# An antibody meets a DsrE family protein

Let's begin on the surface of our target, a DsrE family protein from the Terrabacteria group. Our antibody Fv covers a patch of helices, strands and loops, where acidic and basic side chains mingle with hydrophobic ones.

Target: MAASEQSTLVVLTTGKEAFVRANAVLQMTLMVRKTGGMAVELLLLGPGVEILRSNQKNSAQFEQQLGELRRAGVRISVCEVSLANLGLTRDQMFDADVVKGGVEVGTRVGQGWNVLTF

Starting antibody: VH: QVQLVQSGAEVKKPGASVKVSCKASGYTISNYDIHWVRQAPGQGLEWMGYIYISIGWIKYNEKFRGKATMTSDTSASTAYMELSSLRSDDTAVYYCARRSRESRALDYWGQGTTVTVSS VL: DIVMTQSPSTLSASVGDRVTITCKASQDISAFLAWYQQKPGKAPKLLISDATTLQSGVPSRFSGSGSGTEFTLTISSLQPDDFATYFCQQYLDYPWTFGQGTKLEIK

Structure prediction before any mutation:
């Protein structure tokens, strides 16, 4: 059985170790949303949660990109375990929906969503 | 079946505090945000903030920062909101609500807790 | 803060009427809008999420439309159970905000 509507979860695991690559994935996510006419969600997982830090060199750029995604209708979530493992607290982060990353992925797979991991 | 059951009505004097509980059943509370919404008499709904239970990540509406304190007890499947330094204009019904992971809207609500602050 | 403005504030209608309630956002909120129904003394009940998606168990006479800044809730044939107050709510950006409500009264 195929899903009746296309929906995509983009899982971003790349953070400050490759910010140019992370930027490209954020831009691709925006274009998938704009050109595909489908539901798109972004999950920040592992090192990818660093995209949300409000106190780093690239914070202003990422804040702008995350804002563009949100206004285009992309829901942005962040893995709780990844936040805890990196010792990150709420006051160090831009806003995003905190989820259990494995539960989020499992739920979307069960719903027949496309899952793209970077 | 998802259910949120809140603690009973409270009558308090100005300057006191109150702690409202919100007990969840029928789902795993740590997988979800719990949001708090107030409704003053004859008024609309006002979002107060949320707590993501598993790691205690909290966002307050700035209007309520310092007034409201959100906490949780995962072993009791319960979220709490404490209001401090109560004033008469804190008189309202206070709701807890769960945010859907599907739609991200508030899909299940507690029955509400009336807090009355009178001198 | 994103301001949500509903119109009308009060609407009088008869059973069987088609009614429409409008919600306007002060900025583009894409489709991040929900509609709630509230009866006196009761908690709000989610009717519609993401502007158009009907919550499970909600009668099909309810429908939502719109995106961006203007949204509508339509009840195609009003039933006695539908007399209540209706709220829209945006969840694009914090703080989340509600419209002031539309009270639907029996004519």
């Amino acid at each position: 059985m195929a899903a009746s509507e296309q929906s995509t979860l983009v899982v971003l695991t790349t953070g400050k170790e490759a910010f140019v690559r992370a930027n490209a994935v954020l831009q691709m996510t925006l274009m998938v949303r704009k050109t595909g006419g489908m539901a798109v969600e972004l999950l920040l997982l592992g090192p990818g949660v660093e995209i949300l830090r409000s106190n780093q060199k690239n914070s202003a750029q990422f804040e702008q990109q995350l804002g563009e995604l949100r206004r285009a209708g992309v829901r942005i979530s962040v893995c709780e375990v990844s936040l805890a493992n990196l010792g990150l607290t709420r006051d160090q982060m831009f806003d995003a929906d905190v989820v259990k990353g494995g539960v989020e992925v499992g739920t979307r797979v069960g719903q027949g969503w496309n899952v793209l991991t970077f | 079946q998802v259910q949120l059951v809140q603690s009973g009505a409270e009558v308090k004097k100005p300057g006191a505090s109150v702690k409202v509980s919100c007990k969840a059943s029928g789902y795993t509370i740590s997988n979800y945000d719990i949001h708090w919404v107030r409704q003053a008499p004859g008024q609309g709904l006002e979002w107060m903030g949320y707590i993501y239970i598993s790691i205690g990540w909290i966002k307050y509406n700035e209007k309520f920062r310092g007034k409201a304190t959100m906490t949780s007890d995962t072993s009791a499947s319960t979220a709490y909101m404490e209001l401090s330094s109560l004033r008469s204009d804190d008189t309202a019904v206070y709701y807890c609500a769960r945010r859907s992971r599907e739609s991200r809207a508030l899909d299940y609500w507690g029955q509400g807790t009336t807090v009355t602050v009178s001198s | 803060d994103i301001v949500m403005t509903q119109s009308p504030s009060t609407l009088s209608a008869s059973v069987g009427d088609r009614v429409t309630i409008t919600c306007k956002a002060s900025q583009d909120i894409s489709a991040f809008l929900a509609w709630y129904q509230q009866k006196p003394g009761k908690a709000p009940k989610l009717l519609i999420s993401d502007a158009t998606t009907l919550q499970s168990g909600v009668p099909s006479r309810f429908s939502g439309s719109g995106s961006g800044t203007e949204f509508t809730l339509t009840i195609s044939s009003l039933q006695p159970d539908d007399f209540a107050t209706y709220f829209c709510q945006q969840y694009l950006d914090y703080p989340w905000t509600f419209g002031q409500g539309t009270k639907l009264e029996i004519k």

Every structure and binding effect here is computed rather than measured. Numbering runs sequentially along each chain, and residues without a heavy-chain or light-chain label belong to the target. Each mutant is built on, and compared with, the best design so far: the template.

## The heavy-chain loops

We start with heavy-chain S to D at position 54 and R to L at position 104. The serine hydrogen-bonds to E80 and K100, while the arginine forms salt bridges with the target's E41, D97 and E104. This pair is predicted to weaken binding greatly. No reliable pose emerges, perhaps because aspartate repels E80 and leucine cannot pair with charges.

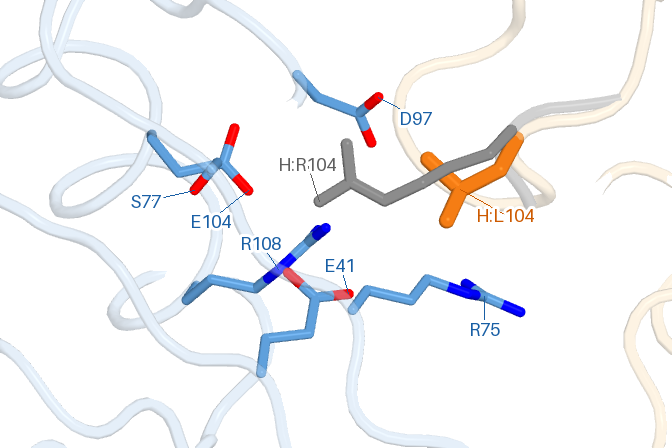
Heavy-chain R to L at position 104, overlaid on the template's pose near E41, R75 and D97, with the old side chain gray, the new orange and target residues blue. Here and below, any dashes link polar atoms that lie close in one sampled model; the text goes by what most predictions agree on, which may be fewer bonds.

Now take heavy-chain W to E at position 57 and R to Q at position 99. Tryptophan rests against L83, R90, M93 and V98, and arginine pairs with D97. The mutant is predicted to be neutral, so the template stays. Glutamine hardly reaches D97, but glutamate's new salt bridge with R90 may compensate.

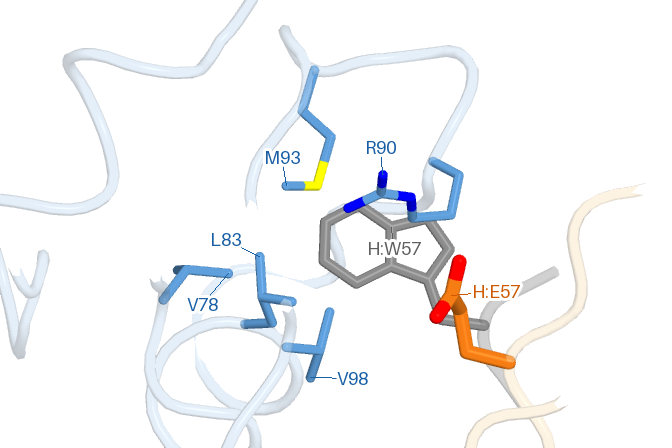
Heavy-chain W to E at position 57, with L83, R90 and M93.

What about heavy-chain S to L at position 30 and W to V at position 57, with light-chain F to E at position 32? Serine grazes K100, tryptophan covers the L83 patch, and phenylalanine lies against G73 and R75. These changes are expected to hurt badly. Without a dependable pose, lost aromatic packing is only a guess.

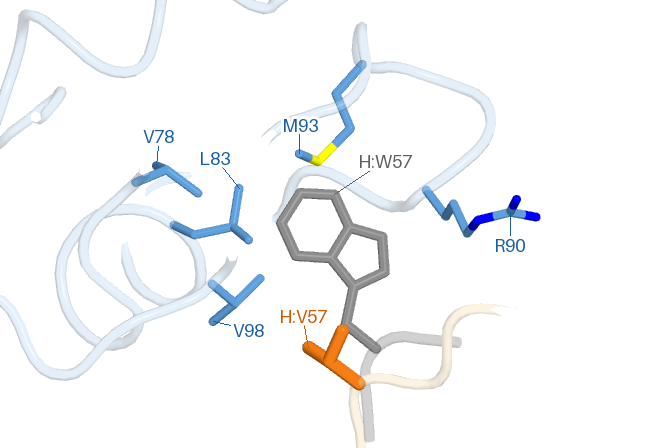
Heavy-chain W to V at position 57, with L83, M93 and V98.

## Around D95, D97 and R75

Next come heavy-chain R to K at position 99, the partner of D97, and light-chain Y to K at position 94, which leans on D95. Together they are predicted to strengthen binding, and both enter the template. The heavy-chain lysine keeps the D97 bridge, while the light-chain lysine bridges D95 and D97. Extra positive charge plausibly suits this acidic pair.

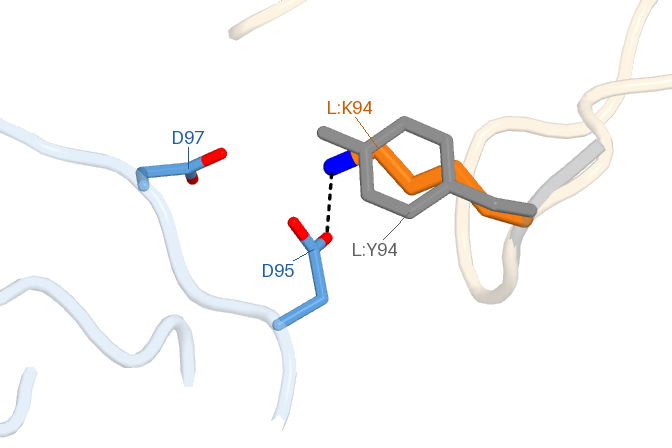
Light-chain Y to K at position 94, with D95 and D97.

Consider heavy-chain R to I at position 104, with light-chain S to T at position 30 and F to H at position 32. Arginine bridges three acids, serine brushes the G73 region, and phenylalanine contacts G73 and R75. The combination is predicted to be very harmful. Threonine and histidine both touch G73, but isoleucine merely rests on R75, and light-chain D50 loses its R75 pairing. The missing salt bridges probably matter.

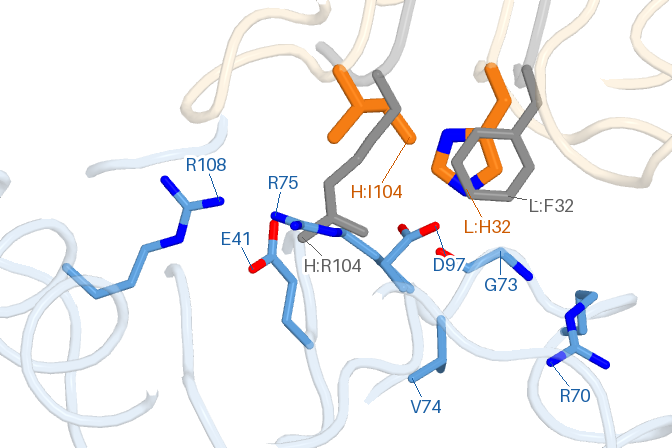
Heavy-chain R to I at position 104 and light-chain F to H at position 32, with E41, G73 and R75.

Another mutant combines heavy-chain R to Y at position 101 and R to E at position 104 with light-chain D to Q at position 50. The first arginine pairs with target E104, the second with three acids near R75 and R108, and the aspartate with R75. This set is expected to help, and we carry it forward. The pose shifts: tyrosine settles against K100 and V103, glutamate bridges R108, and glutamine makes little contact. New packing and less crowding of positive charges may both contribute.

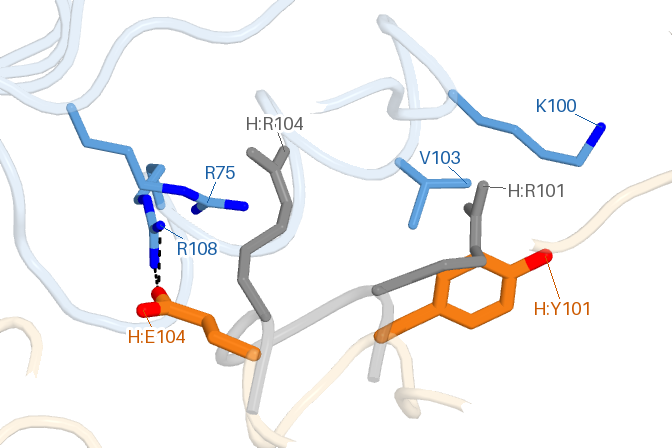
Heavy-chain R to E at position 104 and R to Y at position 101, with K100, V103 and R108 and the old binder overlaid.

## Across the patch, from R33 to R90

Here we have heavy-chain S to G at position 54, with light-chain D to G at position 28 and S to T at position 30. The old residues respectively hydrogen-bond to E80, bridge R33, and contact M38 and G73. Binding is predicted to weaken sharply. All three replacements make little or no contact, suggesting that these small polar attachments add up.

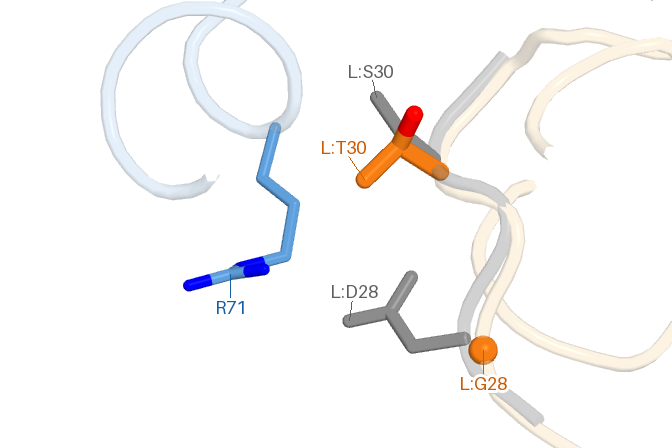
Light-chain S to T at position 30 and D to G at position 28, near R71, with the old binder overlaid.

Now try heavy-chain K to T at position 59 and E to R at position 104. Lysine lies against D95, and glutamate pairs with R108. The changes are predicted to be beneficial, giving us a new template. Threonine hydrogen-bonds to R90 and D95. The restored arginine bridges E41 and lies along R75, R108 and W113. These gains may outweigh repulsion between the arginines, though we cannot divide the credit.

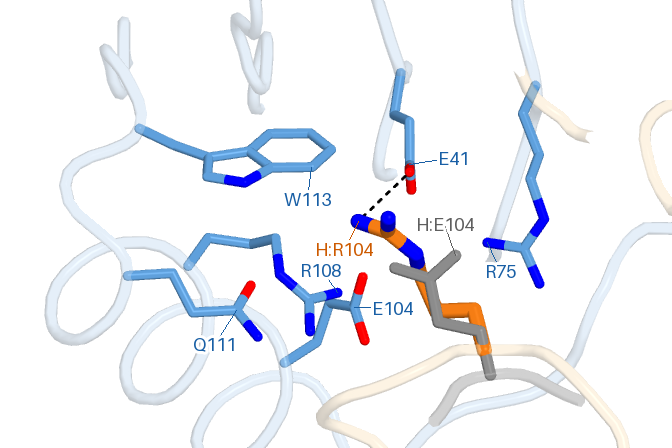
Heavy-chain E to R at position 104, with E41, R75, R108 and W113.

## The stretch from E80 to D95

We turn to heavy-chain I to D at position 55 and light-chain Y to F at position 91. Isoleucine touches E80, and tyrosine's backbone hydrogen-bonds to R75. This mutant is predicted to be strongly deleterious. Aspartate now faces E80, probably repelling it, and hydrogen bonds to R75, D95 and A96 disappear.

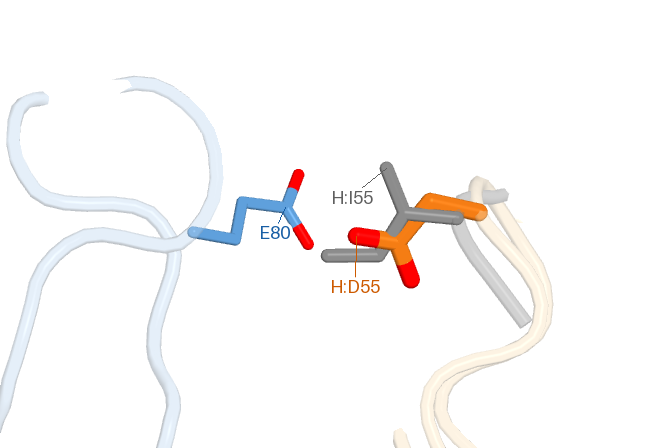
Heavy-chain I to D at position 55, beside E80, with the old binder overlaid.

Suppose we make heavy-chain W to A at position 57 and K to I at position 99. Tryptophan covers the L83 patch and hydrogen-bonds to D95, while lysine sits near R75. The pair is expected to hurt a great deal. Alanine reaches only R90, and isoleucine finds no steady partner. Uncovering the hydrophobic patch likely costs more than any relief of repulsion.

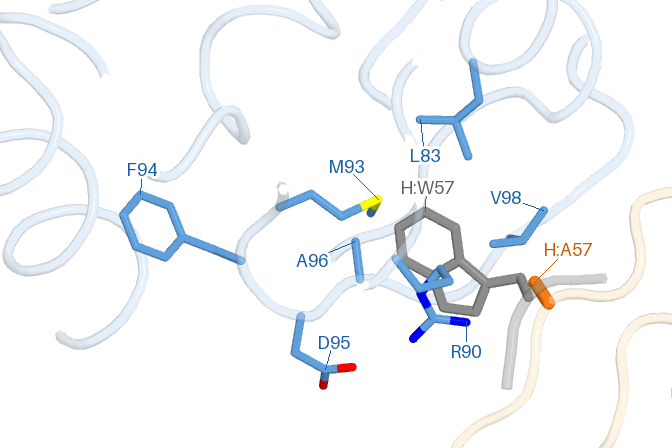
Heavy-chain W to A at position 57, with L83, R90, M93 and V98.

Then comes heavy-chain T to A at position 59, with light-chain L to Y at position 92. Threonine bonds to R90 and D95, and leucine fits against G73, V74 and R75. Predicted binding is much weaker. Alanine loses contact, tyrosine makes just a backbone hydrogen bond to R75, and neighboring bonds to D95 vanish. Both sites seem to lose their fit.

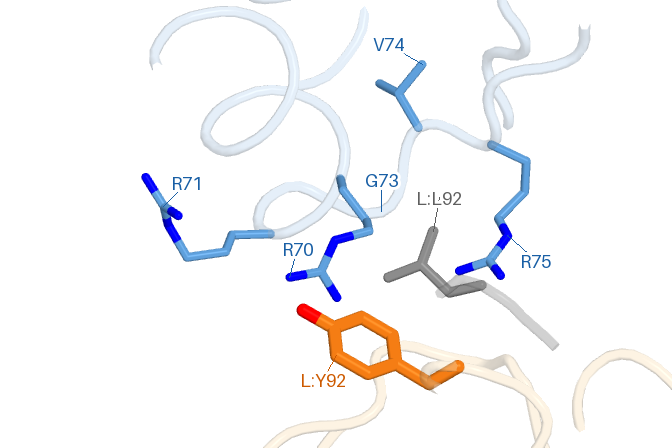
Light-chain L to Y at position 92, with G73, V74 and R75.

## The edges near Q111, R33 and K100

Look at heavy-chain E to Y at position 102 and light-chain D to W at position 28. Glutamate contacts T107 and Q111, and aspartate bridges R33. These changes are predicted to be harmful. Tyrosine keeps both partners, but tryptophan only leans on R33, probably a poor substitute for charge pairing.

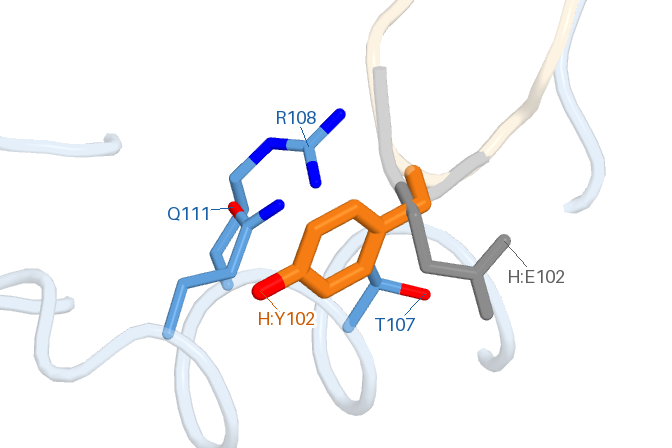
Heavy-chain E to Y at position 102, with T107 and Q111.

Three serines change next: heavy-chain S to Y at position 30 and S to Y at position 54, plus light-chain S to L at position 30. The first has no steady contact, the second bonds to E80, and the third touches G73. The mutant is predicted to weaken binding severely. Added bulk may be responsible, but we have no trustworthy pose to check.

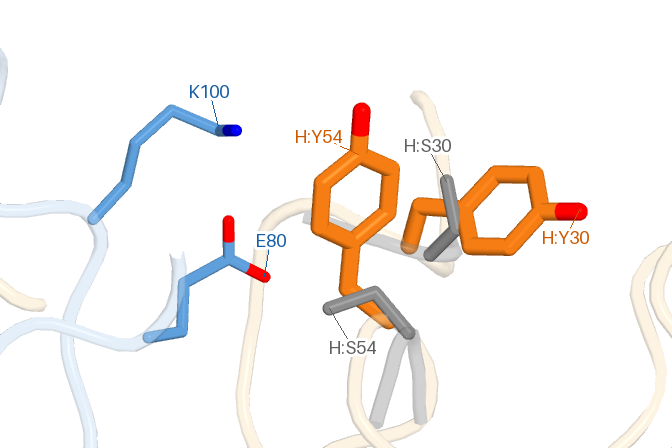
Heavy-chain S to Y at positions 54 and 30, overlaid on the template's pose near E80 and K100.

## Between R70 and D97

Take heavy-chain T to K at position 59, with light-chain D to E at position 93 and K to R at position 94. Threonine bonds to R90 and D95, aspartate bridges R70, and lysine bridges D97. This trio is expected to hurt substantially. In a shifted pose, the new lysine bonds to the R90 and M93 backbones, arginine pairs with D95, and glutamate loses R70. Longer side chains may upset the spacing.

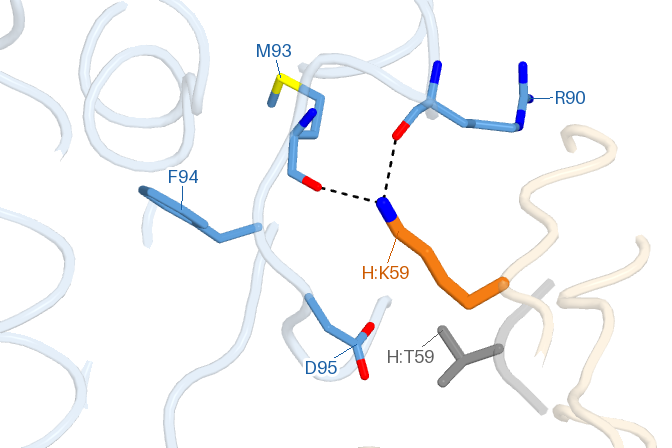
Heavy-chain T to K at position 59, with R90, M93 and D95.

What if light-chain D to E at position 93 instead accompanies light-chain L to F at position 92? The originals contact R70 and the G73–R75 stretch, respectively. The result is predicted to be deleterious. Phenylalanine moves its packing to R71, and glutamate again loses R70, so matching charge alone appears insufficient.

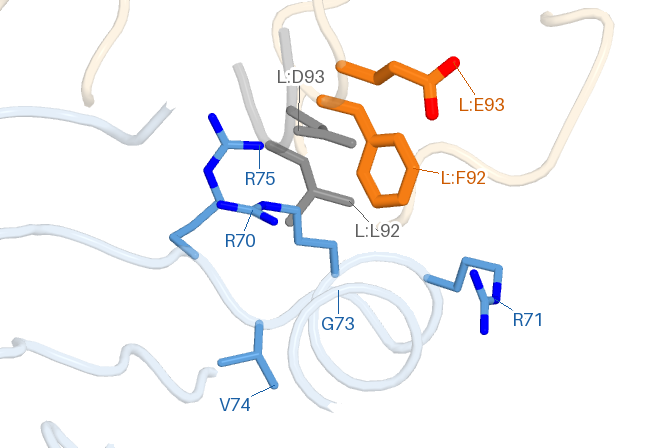
Light-chain L to F at position 92 and D to E at position 93, with R70, R71 and R75.

## From V98 to R108

Now we combine heavy-chain Y to R at position 101 with light-chain L to F at position 92 and W to Y at position 96. Tyrosine nestles against V99, V103 and T107, leucine covers G73–R75, and tryptophan skims R75 and D97. The combination is expected to hurt. Arginine scarcely engages, phenylalanine again meets R71, and the new tyrosine has no steady contact. Lost packing is a plausible cause.

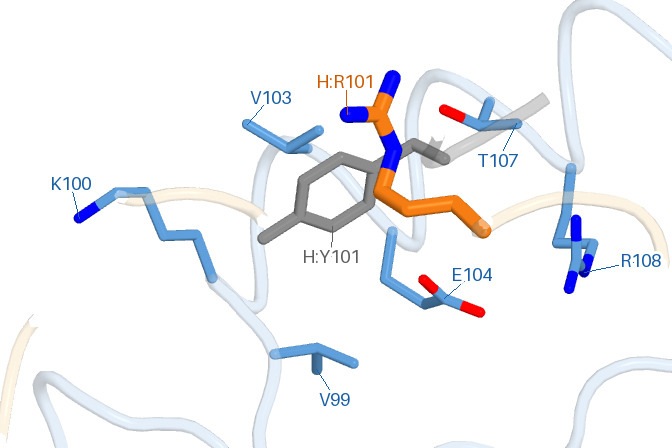
Heavy-chain Y to R at position 101, with V99, V103 and T107.

Consider heavy-chain Y to H at position 52 and I to K at position 58. Tyrosine touches E80 and V98, and isoleucine's backbone bonds to R90. These changes are predicted to weaken binding. Histidine gains hydrogen bonds and lysine keeps the backbone bond, so local contacts don't explain it. Bonds lost elsewhere, to D95 and R90, might.

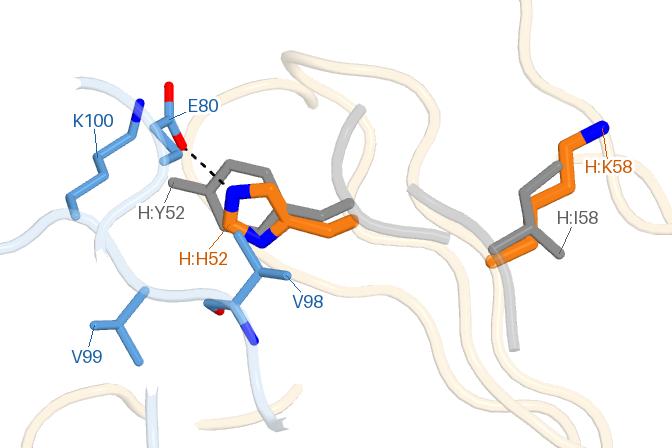
Heavy-chain Y to H at position 52 and I to K at position 58, with E80, V98 and V99.

## The whole interface

Our best design carries heavy-chain T59, K99 and Y101 and light-chain Q50 and K94, with heavy-chain R104 restored. Together, the changes are predicted to strengthen binding greatly over the start, and the modelled interface is confident.

Best design: VH: QVQLVQSGAEVKKPGASVKVSCKASGYTISNYDIHWVRQAPGQGLEWMGYIYISIGWITYNEKFRGKATMTSDTSASTAYMELSSLRSDDTAVYYCARKSYESRALDYWGQGTTVTVSS VL: DIVMTQSPSTLSASVGDRVTITCKASQDISAFLAWYQQKPGKAPKLLISQATTLQSGVPSRFSGSGSGTEFTLTISSLQPDDFATYFCQQYLDKPWTFGQGTKLEIK

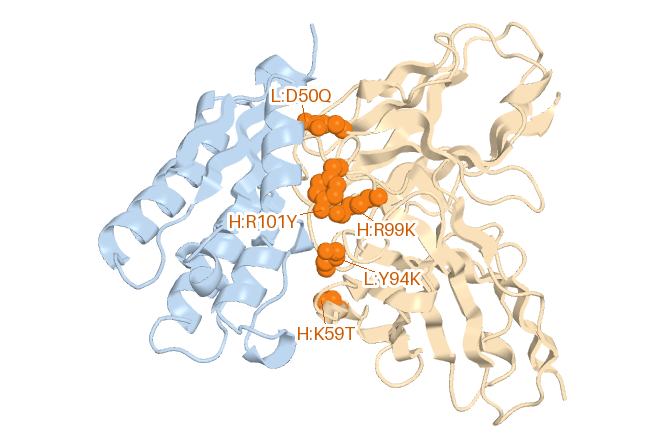
The final complex, with the target pale blue, the antibody pale orange and changed side chains as orange spheres.

So what does this target want? Because the changes come in groups, individual preferences remain inferences.

The predictions favor broad packing from heavy-chain W57 on L83, M93 and V98, heavy-chain Y101 against V103, and light-chain L92 along G73–R75. They favor small hydrogen-bonding residues at heavy-chain positions 54 and 59, light-chain K94 near D97, and light-chain D28 and D93 opposite R33 and R70. Heavy-chain position 104 appears to want a charge: either sign features in an improved mutant, with arginine in the best.

They disfavor aliphatic residues at that position, acids facing E80, small side chains at heavy-chain position 57, and larger replacements at light-chain positions 92 and 93. On this surface, a side chain's reach seems to matter along with its charge.